Target, phenazine biosynthesis protein (the sequence may be one domain of it): MDYIVVDAFTRTPLEGNPVAVFLVDVPLPAERMQRIAREMNLSEVVFVMPPKQGGDVHVRIFTPVNELPFAGHPLLGTAVALRHVKAQDRFVFETGMGLVPFDVRSDAPGEAYVTMQQPIPTWTRFDRAERLLEALGVEASMLPVEAYRNGPRHVFVTLPDASALSDVHPDHRALAEFEDMSAMCLAPAGDHWRCRMFSPAYGVVEDAATGSAAGPIAIHLARHGLISWGEPLHLLQGVEIKRPSHMHALVYGSAHGIEAVEVSGHGVVVARGRLGV
Starting binder, a 93-residue minibinder: DEDDEELLEEFAEKMERLSRRFLRYLKRARRDGDDKKQTRKAVKRLFKFFIVAAENMFEDFAEKAKDNDEARERLRALAKRPIAEMFLNVRRQ

A model of the two together, with the target as the first chain:
Amino acid sequence: MDYIVVDAFTRTPLEGNPVAVFLVDVPLPAERMQRIAREMNLSEVVFVMPPKQGGDVHVRIFTPVNELPFAGHPLLGTAVALRHVKAQDRFVFETGMGLVPFDVRSDAPGEAYVTMQQPIPTWTRFDRAERLLEALGVEASMLPVEAYRNGPRHVFVTLPDASALSDVHPDHRALAEFEDMSAMCLAPAGDHWRCRMFSPAYGVVEDAATGSAAGPIAIHLARHGLISWGEPLHLLQGVEIKRPSHMHALVYGSAHGIEAVEVSGHGVVVARGRLGV
Amino acid sequence: DEDDEELLEEFAEKMERLSRRFLRYLKRARRDGDDKKQTRKAVKRLFKFFIVAAENMFEDFAEKAKDNDEARERLRALAKRPIAEMFLNVRRQ
């Protein structure tokens, strides 16, 4: 089974968030895809299959422990991988959250800049905020602790600065009590924001780049007056795990309603392989 | 009544603690800043964070007061002075 490894949300190999993209002609059983994802042991892997709902391809996304209906860096990495093997600058992916369009620009072989349209998230207050703060070893959140869902569910805890963010050392056993979510810590850092993602529920200790959260973070910051609606947001993730990742989000709309969510970044092909299964 | 007075006292105590916490954040940001432009941006963000935290605390206590409009108005009044004092602190620096 042939696959391509892309480092997503970076133009520098060995930074960003790696994803393995499997190009398959015939659908596999879900249990087999899950076992392959566990074997690869990356944050996520993607299986690219023939379309069935009017898109260009059908995609399925797996963490080592479960399937996700949508994710950020795996789909960015898939767009980079597909651009690498096809001369095509626009893709529509069939996902568990519906059809997702991608624009891809390639300036060099194996390197691309990808802009994706993401599902508009829903959000609620998080009723277990006090327990989550305790698990993260954090005294308080600078903004309300809220949960955003656009497939995966991301719960945001906001810290006063980047130093406080770097000092977070979560109790991973306590975090494992939370189901179907990631815990994301955010902090301002000059002209950009830093973030860290921890998710036993999604099979990762700390994720290098959580692209599905980039739009929700921009919405969260705009809703609470930290950025303007329509203001480009630059997010830097993965610094503490030595995989700096650069995500860019732009939310079209206003306080009265969200019209569109765009997330963009670079990706670079770093490996090709064949899994003997 | 006595339940309302207890709620208002708890709110006032928590607002005071919130204010003291944010004054520490402001002091650190001013001390650690390498650049006046970045320090002003950090201080402005901390003030925005304080306002959001104060409003969130008000919403939580207002929910506990339910339909008691007098208690809700007293909660708002208790929040005004800490917010004004924080604003003046941010402007002085």

The structures are models and the effects on binding are computer estimates; nothing here has been measured at the bench.

The binder meets the target mainly through its first two helices. The centre of the site is greasy: target residues Met142, Leu143 and Pro144 lie in a loop, with Thr158, Pro188, Trp193 and Leu226 close by. Binder Phe49, on helix 2, reaches most of this patch, while Phe22 and Tyr25 on helix 1 cover Met142, and Tyr25 also touches Pro160. Val52 adds contact with Leu143.

Charged groups surround that centre. On the target, Glu139 and Asp161 are acidic and Arg125 is basic. In the starting model, binder Arg21 pairs with Glu139, Arg28 with Asp161, and Asp60 with Arg125. Two more helix 2 residues hold the target's backbone through their side chains: Lys48 at Gly225 and Arg45 at Gly190. Arg45 also lies against Pro188.

The first candidate carries two substitutions, R21I on helix 1 and N56D on helix 2. Arg21 forms a salt bridge with target Glu139 and rests on Ala140; Asn56 only grazes Pro144. The pair comes out ahead in the prediction, and both substitutions go into the current lead. Ile21 still covers Glu139 and Ala140, though without the salt bridge. Asp56 now pairs with target Arg125, in place of binder Asp60, and lies against Pro144. Elsewhere, Lys14 gains a salt bridge with Glu130, the Arg17 side chain hydrogen-bonds to the backbone of Glu139, and Arg45 reaches Leu226. An acid facing Arg125 is a plausible source of the gain, but the two changes are made together and their shares cannot be separated.

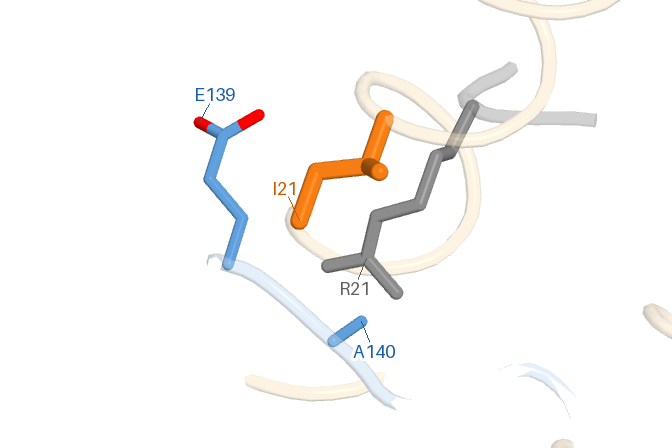
Close-up of R21I, with the old side chain in gray, the new one in orange and target residues Glu139 and Ala140 in blue. Throughout, dashed lines are the polar contacts of just the one model drawn; the description keeps to bonds found in a majority of the models.

The next candidate changes two neighbours on helix 1, R24H and Y25W. In the current lead, Arg24 forms a salt bridge with target Glu139, and Tyr25 lies against Met142 and Pro160. The modelled interface deteriorates badly, so neither substitution is kept. His24 holds no lasting contact with the target. Trp25 keeps Pro160 and reaches Ala164 but gives up Met142; Arg28 picks up a hydrogen bond to Ser163, and Arg45 loses Leu226. The lost charge pairing at 24 and the lost contact with Met142 could each contribute, and this candidate alone does not say which matters more.

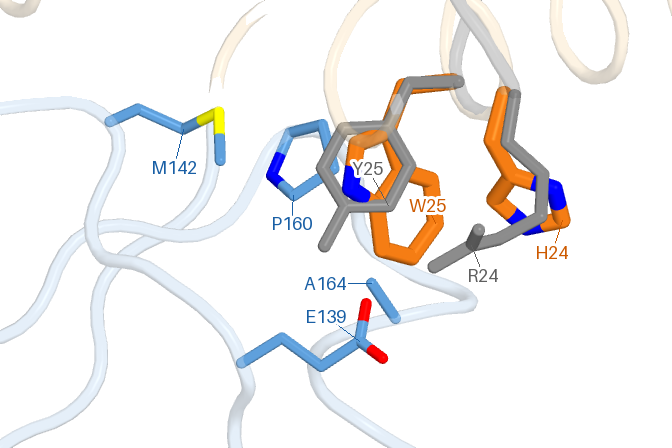
Close-up of R24H and Y25W, with target residues Glu139, Met142, Pro160 and Ala164.

R28K exchanges one basic residue for another on helix 1, where Arg28 pairs with target Asp161. The predicted effect is neutral, and the current lead keeps Arg28. Lys28 forms the same salt bridge, which probably explains why so little changes: both side chains bring a positive charge to an acidic partner.

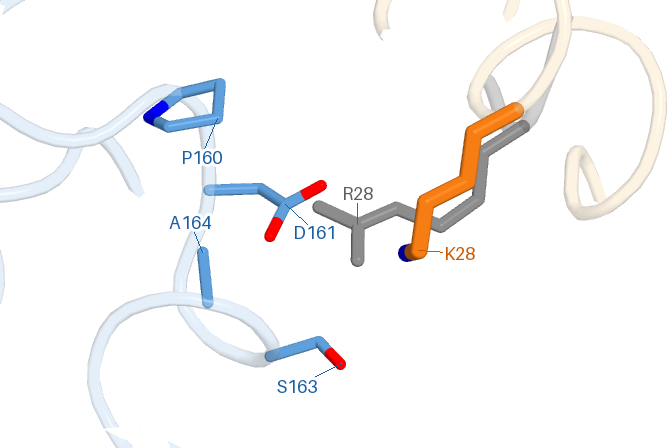
Close-up of R28K, with target residues Pro160, Asp161, Ser163 and Ala164.

R24Y returns to position 24, this time with Tyr25 left in place. Arg24 again starts out paired with target Glu139. The modelled interaction gets much weaker, and the substitution is dropped. Tyr24 finds no stable partner on the target. Since this is a single change, it shows that replacing Arg24 can be costly by itself; the likely reason is that tyrosine has no positive charge to offer Glu139.

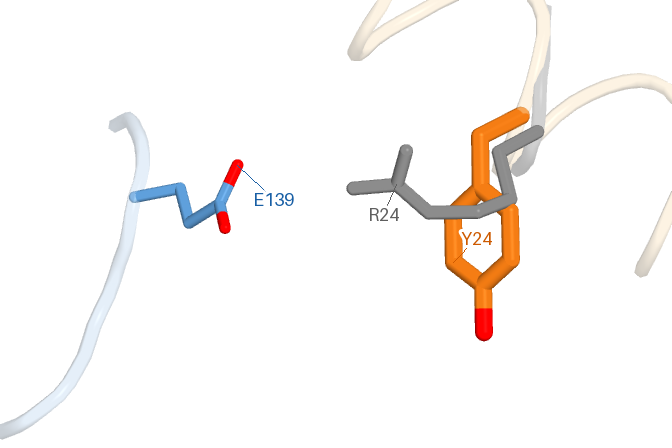
Close-up of R24Y, with target residue Glu139.

R28D reverses the charge at position 28, where Arg28 pairs with target Asp161. This is expected to hurt binding severely, and the current lead stays unchanged. Asp28 makes no lasting contact, the binder's modelled placement shifts, and Arg45 loses its contact with Leu226. Two acidic side chains repel each other, so setting Asp28 near Asp161 is a reasonable explanation.

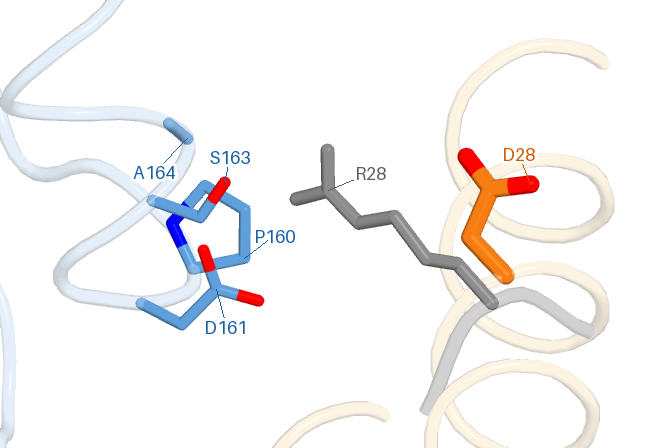
Close-up of R28D, with target residues Pro160, Asp161, Ser163 and Ala164.

R28I puts a greasy, uncharged side chain at the same position, again in place of the arginine that pairs with Asp161. The candidate falls far behind in the prediction and is not carried forward. The model does not settle on a reliable placement for this binder, so no new contacts can be read from it. Isoleucine cannot form a salt bridge with Asp161, which may be part of the problem.

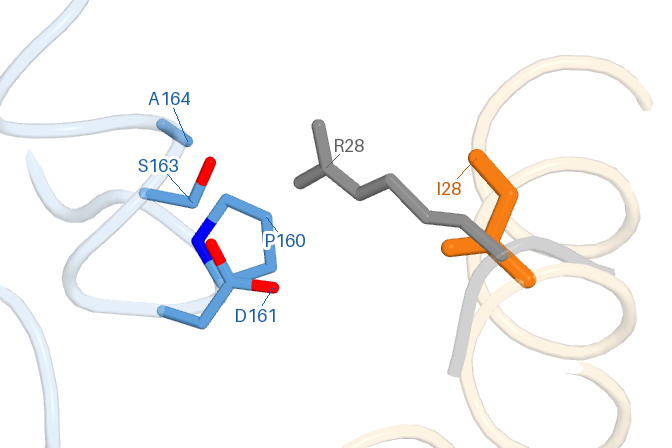
Close-up of R28I, with target residues Pro160, Asp161, Ser163 and Ala164.

R45L moves to helix 2, where Arg45 lies against target Pro188 and Leu226. Here the modelled interface improves, and Leu45 joins the current lead. The new side chain keeps Pro188 but no longer reaches Leu226, so the gain does not come from broader contact at this position. A likely reason is that an uncharged, greasy side chain suits Pro188 better than a charged one.

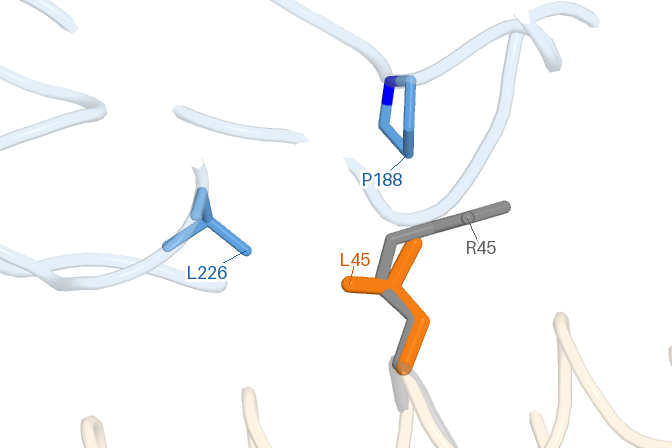
Close-up of R45L, with target residues Pro188 and Leu226.

R28K comes up again, now in a lead that carries Leu45. In this model Arg28 no longer has a lasting contact with the target. The prediction hardly moves, and Arg28 stays. Lys28 has no steady partner either. The two residues share the same charge, and swapping them again makes little difference.

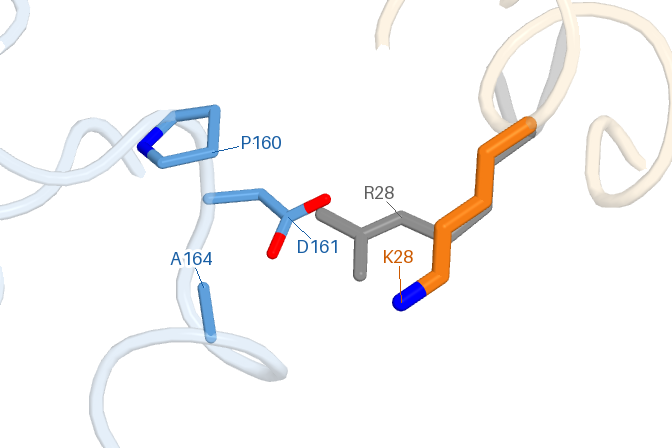
Close-up of R28K in the lead carrying Leu45, with target residues Pro160, Asp161 and Ala164.

A53M enlarges a small residue on helix 2. Ala53 sits at the edge of the central patch, just brushing target Ser141 and Met142. The substitution is expected to help, and Met53 enters the current lead. It covers Met142, Leu143 and Pro144, and neighbouring Val52 gains contact with His224. The probable reason is size: methionine is long and greasy enough to fill space beside this loop that alanine leaves open.

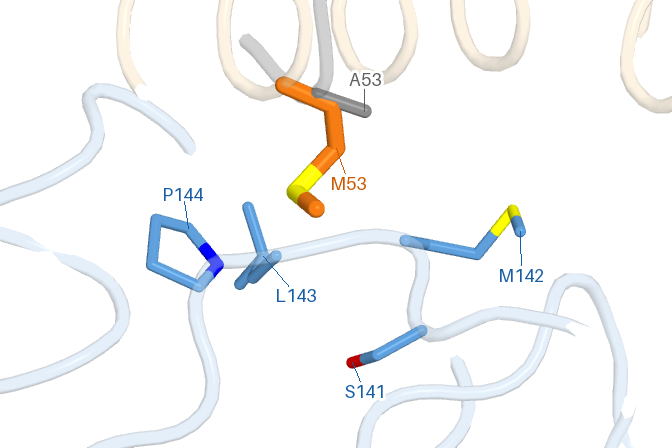
Close-up of A53M, with target residues Ser141, Met142, Leu143 and Pro144.

D60Y replaces an acidic residue further along helix 2. Asp60 has only a marginal contact with target Arg125, which Asp56 already engages in the current lead. The candidate finishes level with the lead in the prediction, and Asp60 is retained. Tyr60 does lie against Arg125, but this extra contact brings no clear predicted benefit, perhaps because the exchange also removes a negative charge near a basic residue.

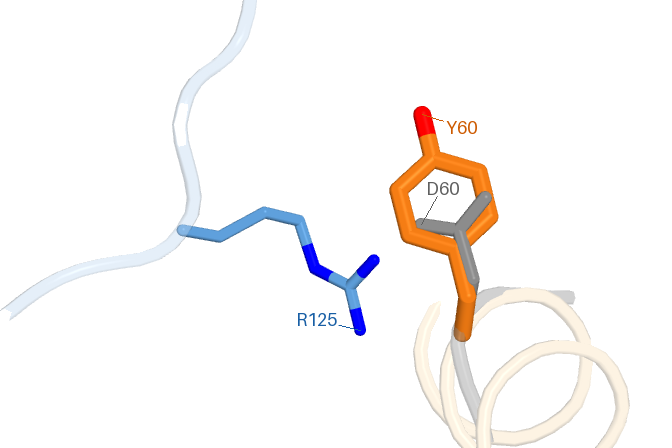
Close-up of D60Y, with target residue Arg125.

The next candidate combines A62S on helix 2 with R76K on helix 3. Neither Ala62 nor Arg76 has a lasting contact with the target. The modelled interaction is essentially unchanged, and neither substitution is adopted. Ser62 and Lys76 also stay clear of the target. Both exchanges are mild, and with no interface contact at stake, a flat result is unsurprising.

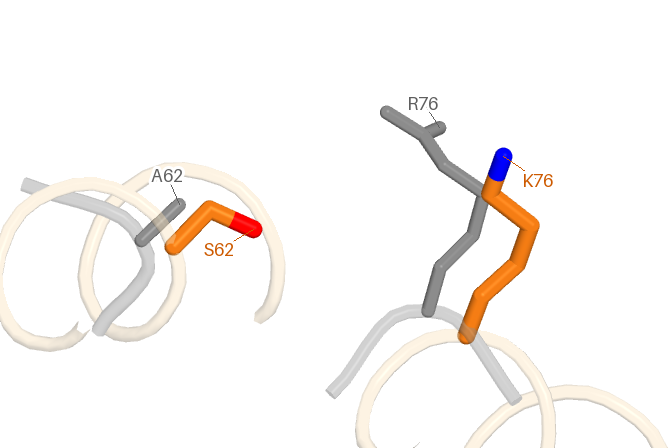
Close-up of A62S and R76K, with no target residue close enough to be drawn.

D67E lengthens an acidic side chain in a loop of the binder. Asp67 does not touch the target in any steady way. Even so, the candidate comes out behind in the prediction, and Asp67 stays. Glu67 makes no lasting contact either, and the charge is the same, so the contacts offer no explanation for the drop.

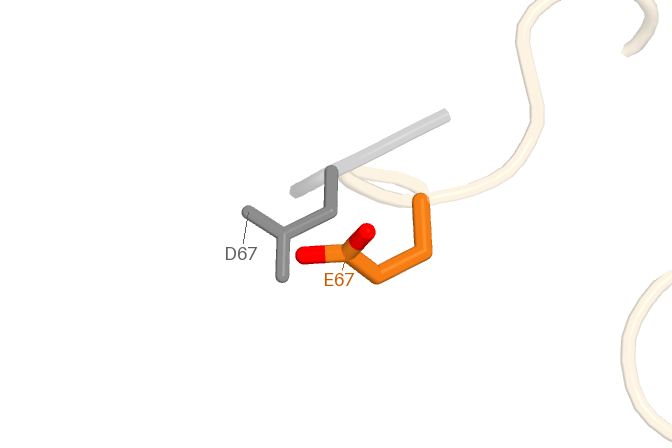
Close-up of D67E, with the old binder laid onto the new pose and no target residue close enough to be drawn.

K36P places a proline on helix 2, at a position where Lys36 has no steady target contact. The predicted effect is close to nil, and the lead keeps Lys36. Pro36 does not meet the target either. Proline often disturbs helices, but no such cost shows up in this prediction.

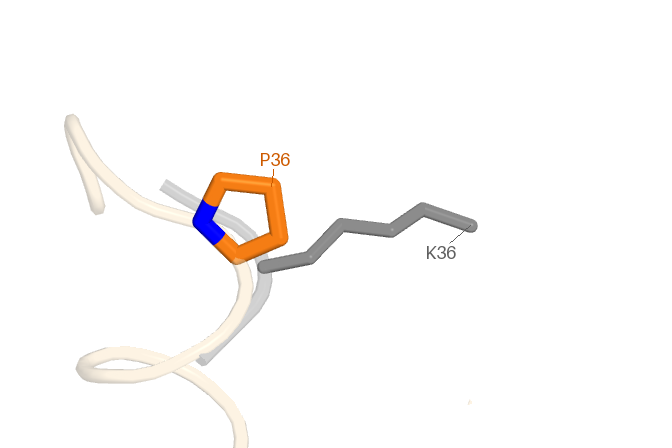
Close-up of K36P, with no target residue close enough to be drawn.

L78I swaps one greasy residue for another of the same size on helix 3, where Leu78 is out of contact with the target. The modelled interaction holds steady, and Leu78 remains. Ile78 is likewise away from the interface, which fits the lack of change.

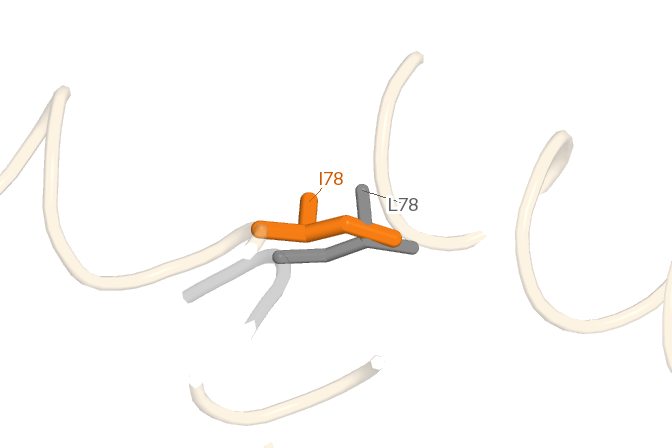
Close-up of L78I, with no target residue close enough to be drawn.

The best design overall is therefore the start with R21I, N56D, R45L and A53M, and its modelled interaction is much stronger than that of the starting binder.

Final design: DEDDEELLEEFAEKMERLSRIFLRYLKRARRDGDDKKQTRKAVKLLFKFFIVMAEDMFEDFAEKAKDNDEARERLRALAKRPIAEMFLNVRRQ

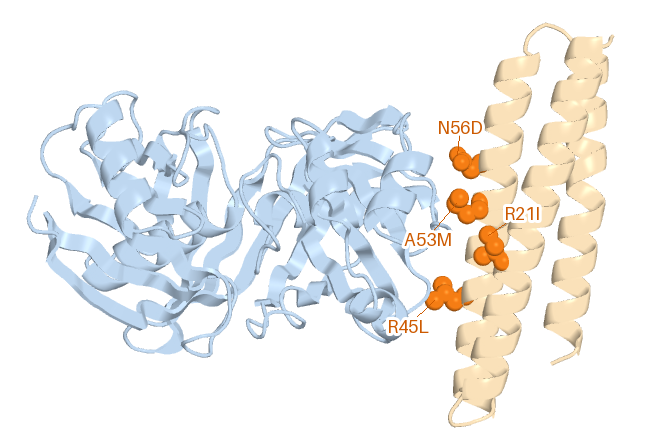
The whole final complex, with the target in pale blue, the binder in pale orange and the side chains that differ from the start as orange spheres.

For this target, the predictions favor a greasy face on helix 2, set against Met142, Leu143, Pro144 and Pro188. Phe49 is the broadest contact there, though it is never varied. Position 53 favors a long, greasy side chain over a small one, and position 45 favors leucine over arginine.

Around that face, charge has to match. Position 24 calls for arginine opposite Glu139; tyrosine fails there, and histidine fails alongside a change at 25. Position 28 accepts arginine or lysine, while aspartate and isoleucine are both predicted to be very costly. An acid at 56 looks useful for pairing with Arg125, and isoleucine is acceptable at 21, but those two arrive together, so the credit stays shared. Tyr25 is best left alone, with the caution that tryptophan is tried there only alongside R24H.

Away from the interface, mild exchanges mostly change little. D67E is the reminder that a residue without target contacts can still matter to the prediction.